# Fitting a minibinder to an acyl-CoA thioester hydrolase

The target is an acyl-CoA thioester hydrolase from Chitinimonas, or possibly one domain of it.

Target sequence: MTAAPPLTVDVFAMRWGDMDALGHLNNTLYYRFCEEARVNWLARHGWGVALSGGSGPILAASSCQFRQPLVYPCAVRVETFVKQIGNRSFTLAHRLSRDDAPEQTAAEAEAVIVWCDYTSGSALPLPDTLRAQLSGAPA

We start from an 84-residue minibinder.

Starting sequence: SKYSNWTPEEYEERMKLHNKYQKIYMKEYLEILIAILEETPDAGEAIRLMQEFNSPENPLPKTEEDYKELLKELKELLKEVEAQ

Structure prediction before any mutation:
């Protein structure tokens, strides 16, 4: 955990309309930014849902702790870390902040991703190449 | 939207409760889910249960009773899987 670099860092522009009636980023969008970060990384490494054929990733669980509200205008920084790699699943952690104040955590999220056969719904072992990529091996 | 009727202070207070309960319970939830996923390829019911509980499409704050009920259901599923 200490000293491990993030798997990836993404920055998303918040729109004024992303705020809810209370004047803060809608809670749904914290999760959507994290999902976009995961999709971006997977796609860059050849694991996009449309590109994986009959098997691929499914979000099995997610959680988010909301520490500080985000208010427009804001560029939202999402750091993604590998927390755990299992046989059929892996867990990613996300830290969200303002891009102009990255030391101030706004939210922390986790996502459990399971590799599934899309037809049967069965959980499958992670492909060896994906496991290597999650572990920091060169592409 | 449920959030349209809350003051900023009420929103922040509800988020503190959500964060508290998530911190108390979430480690065990994820461990149980992962245990089920590692034990059987037929983990669809556990996945569906977790997705319904904390869906990105409906990430409303949960009560402590909601968290306790989910934990109970996950433990029952794990026992069923381990009995196979």
């Amino acid at each position: 955990m200490t000293a491990a670099p993030p798997l990836t860092v993404d920055v998303f522009a918040m729109r004024w309309g992303d705020m809810d009636a209370l004047g803060h980023l809608n809670n749904t969008l914290y999760y959507r930014f994290c999902e976009e970060a995961r999709v971006n990384w997977l796609a860059r490494h050849g694991w996009g849902v449309a590109l994986s054929g009959g098997s691929g990733p499914i979000l099995a669980a997610s959680s988010c702790q909301f520490r500080q509200p985000l208010v427009y205008p804001c560029a939202v920084r999402v750091e993604t870390f590998v927390k755990q790699i299992g046989n059929r699943s892996f867990t990613l952690a996300h830290r969200l902040s303002r891009d102009d104040a990255p030391e101030q955590t706004a939210a922390e999220a986790e996502a459990v991703i399971v590799w599934c056969d899309y037809t049967s719904g069965s959980a499958l072992p992670l492909p060896d190449t994906l496991r290597a990529q999650l572990s920091g091996a060169p592409a | 939207s449920k959030y349209s009727n809350w003051t900023p202070e009420e929103y922040e207070e509800r988020m503190k409760l959500h964060n508290k309960y998530q911190k108390i319970y979430m480690k065990e939830y994820l461990e149980i889910l992962i245990a089920i996923l590692e034990e059987t390829p037929d983990a669809g019911e556990a996945i569906r249960l977790m997705q319904e509980f904390n869906s990105p499409e409906n990430p409303l704050p949960k009560t402590e009773e909601d968290y306790k009920e989910l934990l109970k259901e996950l433990k029952e599923l794990l026992k069923e899987v381990e009995a196979q």

The site centres on a target strand running from I58 to F66. Nearby lie V112 and V114 on another strand, a helix bearing N27, T28 and Y31, and loops around L22, N87 and A123.

All structures and outcomes here are computed, and none comes from an experiment. Each design makes replacements in the best binder so far, called the parent.

## 1. What comes of Y to H at position 11, Q to I at 22, P to I at 41 and Q to W at 51?

Prediction: Affinity is expected to fall sharply. In the parent, these residues hydrogen-bond to the target's N27 and the backbones of its C64, A123 and L59, respectively. Isoleucine and tryptophan are poor substitutes for glutamine's amide, but the variant cannot be placed reliably, so the cause stays open.

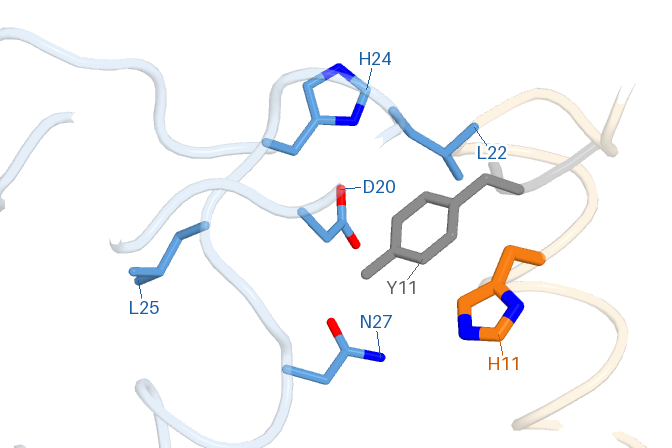
Y to H at position 11, overlaid on the parent's pose near target D20, L22 and N27, with the old side chain gray, the new one orange and target residues blue. These views use one predicted model apiece and draw its polar contacts as dashes; the text counts only contacts that most of the models share.

## 2. What about L to I at position 33, E to D at 38, T to I at 40 and P to M at 41?

Prediction: The set is predicted to be highly damaging. The parent's L33 rests on target A60 and V112, while its E38, P41 and, faintly, T40 meet the target loop around R88. No trustworthy binding mode emerges, and no single replacement can be blamed.

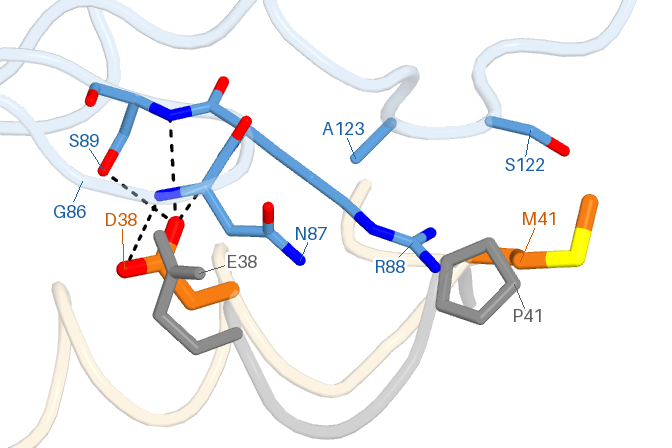
E to D at position 38 and P to M at 41, beside target G86 to S89, S122 and A123.

## 3. How do Y to E at position 3, I to D at 34, N to M at 54 and P to E at 56 fare?

Prediction: This design comes out far behind in the prediction. The binder shifts, giving up hydrogen bonds from Y3 to target N27 and from N54 to the backbone of target S62. Its I34 and P56 had packed against target V112 and Y31, nonpolar surfaces that probably suit acidic side chains badly. New contacts elsewhere do not compensate.

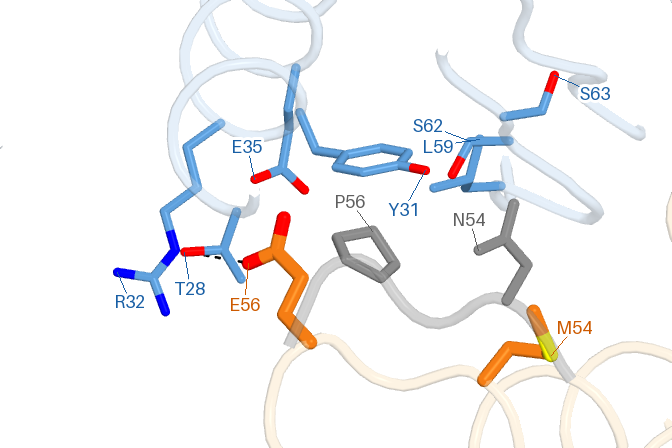
P to E at position 56 and N to M at 54, near target T28, Y31 and S62.

## 4. What follows from S to E at position 4 and P to V at 61?

Prediction: Predicted affinity is much lower, and the binder's placement becomes uncertain. The parent's S4 only grazes target A21, and its P61 has no lasting contact, so the interface offers no explanation. Losing proline's rigidity might unsettle the binder's loop.

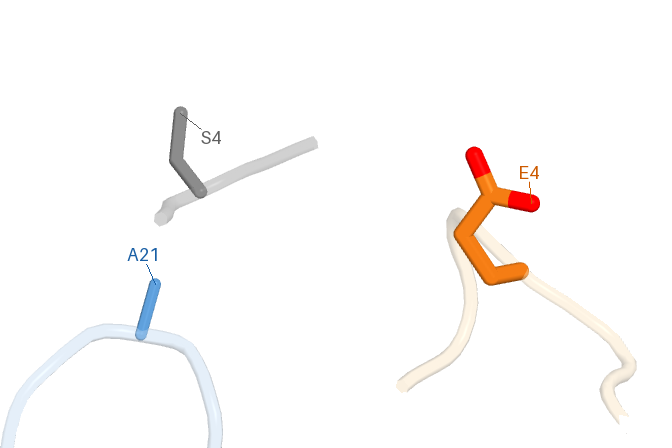
S to E at position 4, overlaid on the parent's pose beside target A21.

## 5. What happens with L to V at position 37 and P to I at 59?

Prediction: The pair is expected to enhance affinity, and this design becomes the parent. Binder V37, in the first helix, keeps leucine's backbone hydrogen bond to target R88 and its packing on V114, and now packs against R88 too. Binder E38 gains a bond to the backbone of target S89, so the shorter valine may let the helix sit closer. Binder I59 touches only target T28, where proline also reached N27 and Y31. Either replacement could be responsible.

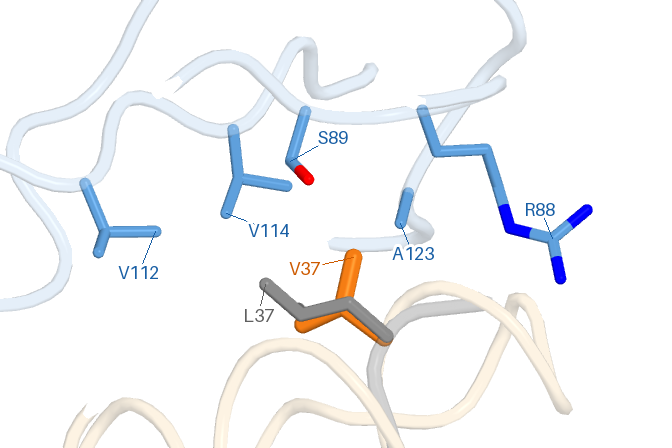
L to V at position 37, among target R88, S89, V112 and V114.

## 6. What do M to V at position 15 and I to F at 47 do?

Prediction: Together they are predicted to be strongly deleterious. Binder V15 still meets target F66. In the second helix, F47 keeps target A60 and V114 but trades I58 for C116, and binder V37 loses its bond to target R88. The ring may be too bulky here, though valine's weaker preference for helices could also matter.

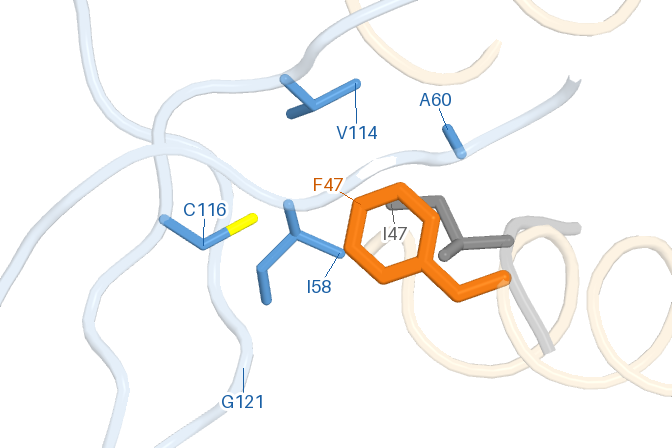
I to F at position 47, near target I58, A60, V114 and C116.

## 7. What is the effect of L to A at position 30?

Prediction: This replacement is predicted to be beneficial and is carried forward. Leucine packed on target A61 and V112, whereas alanine just brushes V112. Binder P41 and P56 pick up target R88 and T28, while I47 leaves target I58. A small, helix-friendly residue plausibly lets the binder settle better against the strands, even though it touches less itself.

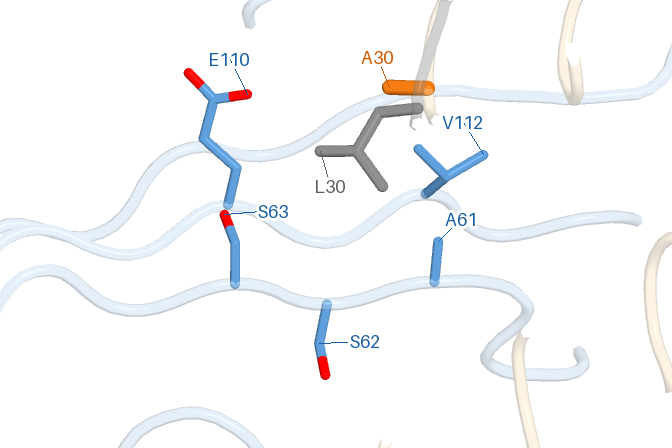
L to A at position 30, facing target A61 and V112.

## 8. What about Y to L at position 11, K to E at 23, Y to I at 29 and E to K at 45?

Prediction: Predicted affinity is higher, so all four pass into the new parent. Binder L11 gives up tyrosine's hydrogen bond to target N27 but packs on D20 as well as L22. Before and after, binder position 23 only skims target Q65, and positions 29 and 45 make no sustained contact. Binder L33 also moves from target V112 to A61. Position 11 shows the clearest direct change, but its contribution is not isolated.

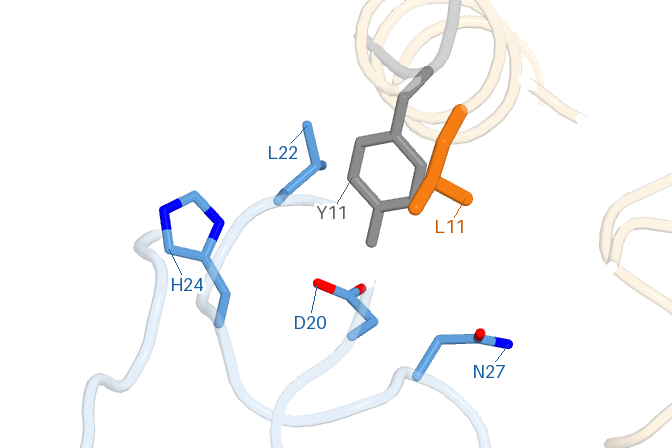
Y to L at position 11, beside target D20, L22 and N27.

## 9. How does E to D at position 38 fare alone?

Prediction: It is expected to reduce affinity, so glutamate stays. Aspartate still hydrogen-bonds to the backbone of target N87, R88 and S89, but its own backbone bond switches from R88 to N87. Binder V37 loses its packing on R88, and L11 and P56 lose contacts farther away. The shorter side chain may have to pull the binder out of position to reach the loop.

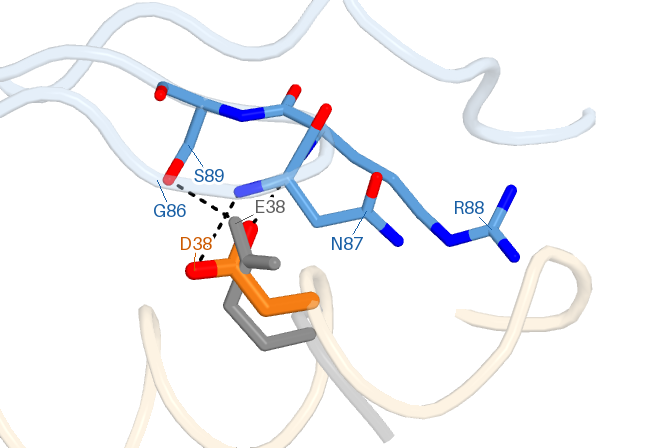
E to D at position 38, against target G86, N87, R88 and S89.

## 10. What comes of L to M at position 33?

Prediction: The replacement is predicted to be neutral, and the parent is kept. Methionine holds on to target A60 but not A61, and binder V37 and I47 shed some packing. This flat alanine patch seems to accept either medium-sized nonpolar residue.

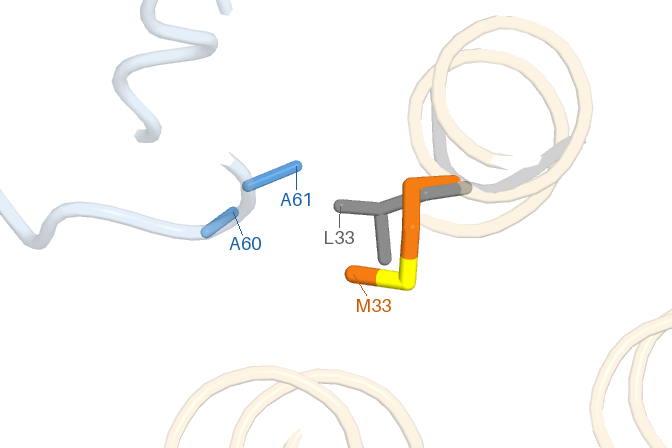
L to M at position 33, over target A60 and A61.

## 11. What happens with E to D at position 38, P to F at 41, N to E at 54 and E to Q at 57?

Prediction: This design comes out behind in the prediction. Binder F41 adds packing on target S122 and E54 on A61, each keeping its hydrogen bond, while Q57 drops a faint contact with target T28. Binder D38 lacks glutamate's bonds to target S89. Since aspartate is also unfavorable alone, it is a likely contributor.

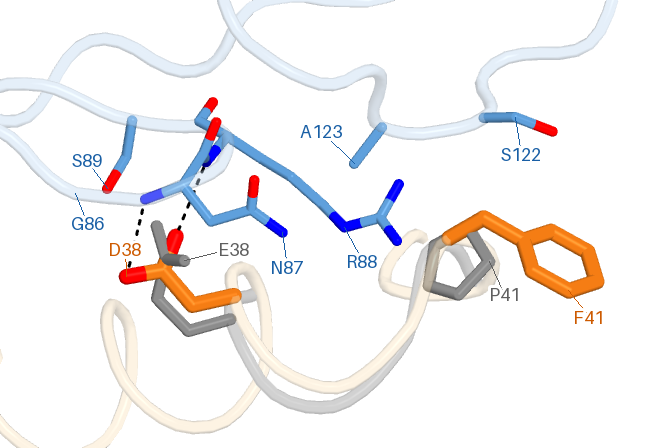
E to D at position 38 and P to F at 41, near target G86 to S89, S122 and A123.

## 12. What do L to W at position 33 and V to W at 37 do?

Prediction: They are expected to reduce affinity greatly, leaving no dependable model of the complex. The parent's residues lie on the same helix face, against target A60, A61, R88 and V114. There is probably too little room for two tryptophans.

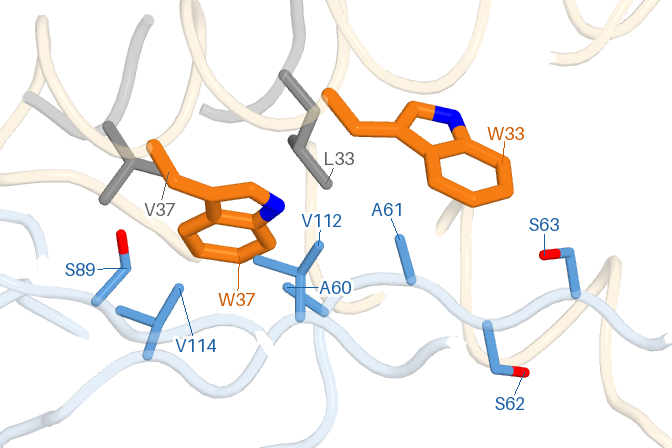
L to W at position 33 and V to W at 37, facing target A60, A61, V112 and V114.

## 13. What follows from H to M at position 18 and E to L at 23?

Prediction: Predicted affinity is lower. Binder M18 still packs on target F66 but cannot make histidine's hydrogen bond to the C64 backbone. Binder L23 gains packing on target Q65, while Q51 loses its bond to target L59. Leaving the strand's backbone without partners may cost more than the added nonpolar contact returns.

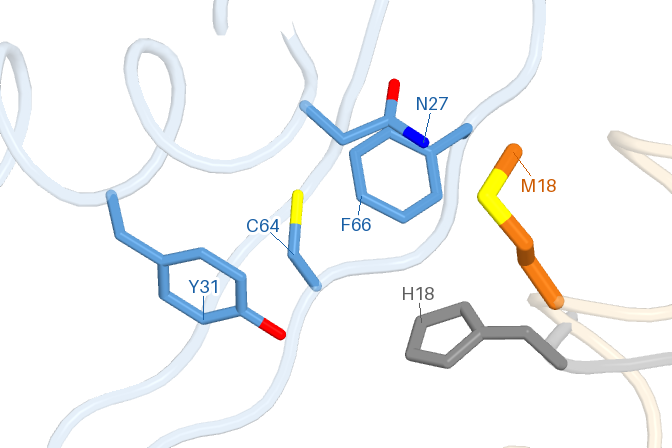
H to M at position 18, next to target C64 and F66.

## 14. What is the effect of E to Y at position 38?

Prediction: It is predicted to be severely damaging. Tyrosine retains packing on target N87 and the backbone bond to R88, but all of glutamate's side-chain hydrogen bonds vanish. Together with the aspartate result, this suggests that the loop's backbone NH groups favor a carboxylate with glutamate's reach.

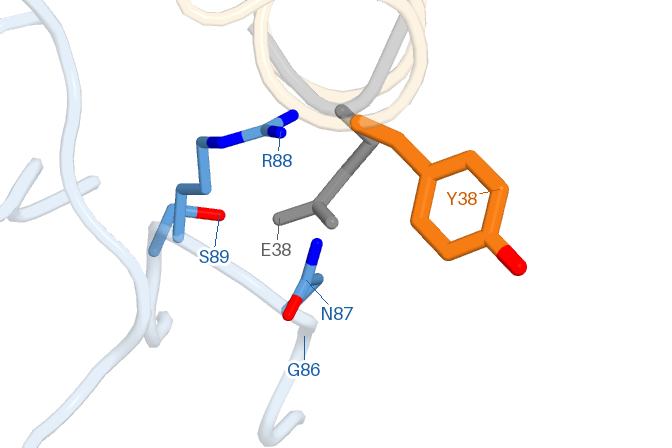
E to Y at position 38, beside target G86, N87, R88 and S89.

## 15. How does Q to N at position 22 fare?

Prediction: It is predicted to be tolerated, with no real gain, so the parent stands. The shorter amide loses both packing on target S63 and the bond to the C64 backbone, and leans on Q65 instead. That bond appears dispensable, perhaps because binder H18 also engages C64.

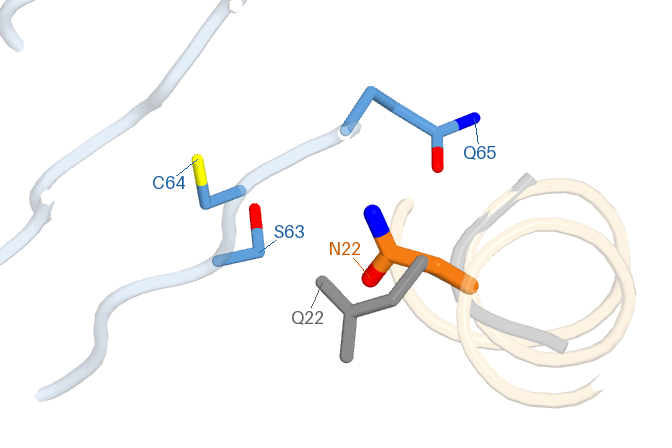
Q to N at position 22, along target S63, C64 and Q65.

## 16. What about N to S at position 19?

Prediction: The replacement is predicted to be deleterious. Serine preserves the hydrogen bond to the backbone of target F66 but loses asparagine's packing on Q65 and F66. Binder L11, I47 and Q51 also lose contacts. Asparagine's extra size seems to matter here.

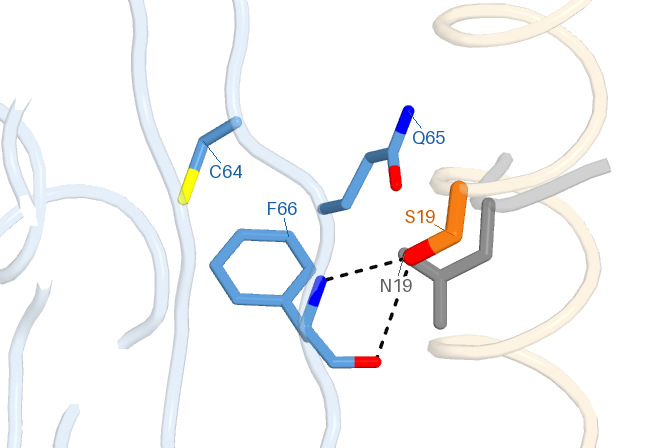
N to S at position 19, beside target C64, Q65 and F66.

## What this target wants

Design 8 is the best overall, with a confidently modelled interface and far higher predicted affinity than the start. It combines the replacements from designs 5, 7 and 8.

Final sequence: SKYSNWTPEELEERMKLHNKYQEIYMKEIAEILIAIVEETPDAGKAIRLMQEFNSPENILPKTEEDYKELLKELKELLKEVEAQ

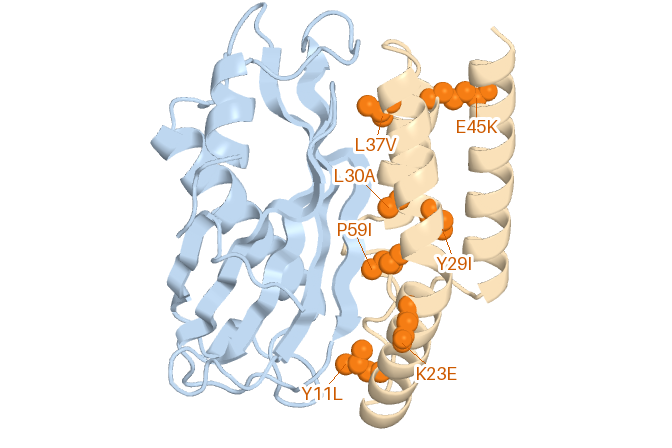
The final complex, with the target pale blue, the binder pale orange and side chains that differ from the start as orange spheres.

The predictions favor glutamate at binder position 38, bonded into the target's N87 to S89 loop. They also favor polar side chains along the target's strand: binder H18, N19, Q51 and N54 bond to the backbone of target C64, F66, L59 and S62, respectively. Of these, only N19 is tested alone. Position 22 accepts glutamine or asparagine.

Over target A60, A61, V112 and V114, modest nonpolar residues do best: alanine at binder position 30, leucine or methionine at 33, isoleucine at 34 and 47, and valine at 37. At the other end, binder L11 and M15 cover target L22 and F66, while P56 and I59 rest on target Y31.

The predictions argue against aspartate or tyrosine at position 38 and serine at 19. They also discourage large rings at 33, 37 and 47 and acids at 34 and 56, though that evidence comes only from combined replacements.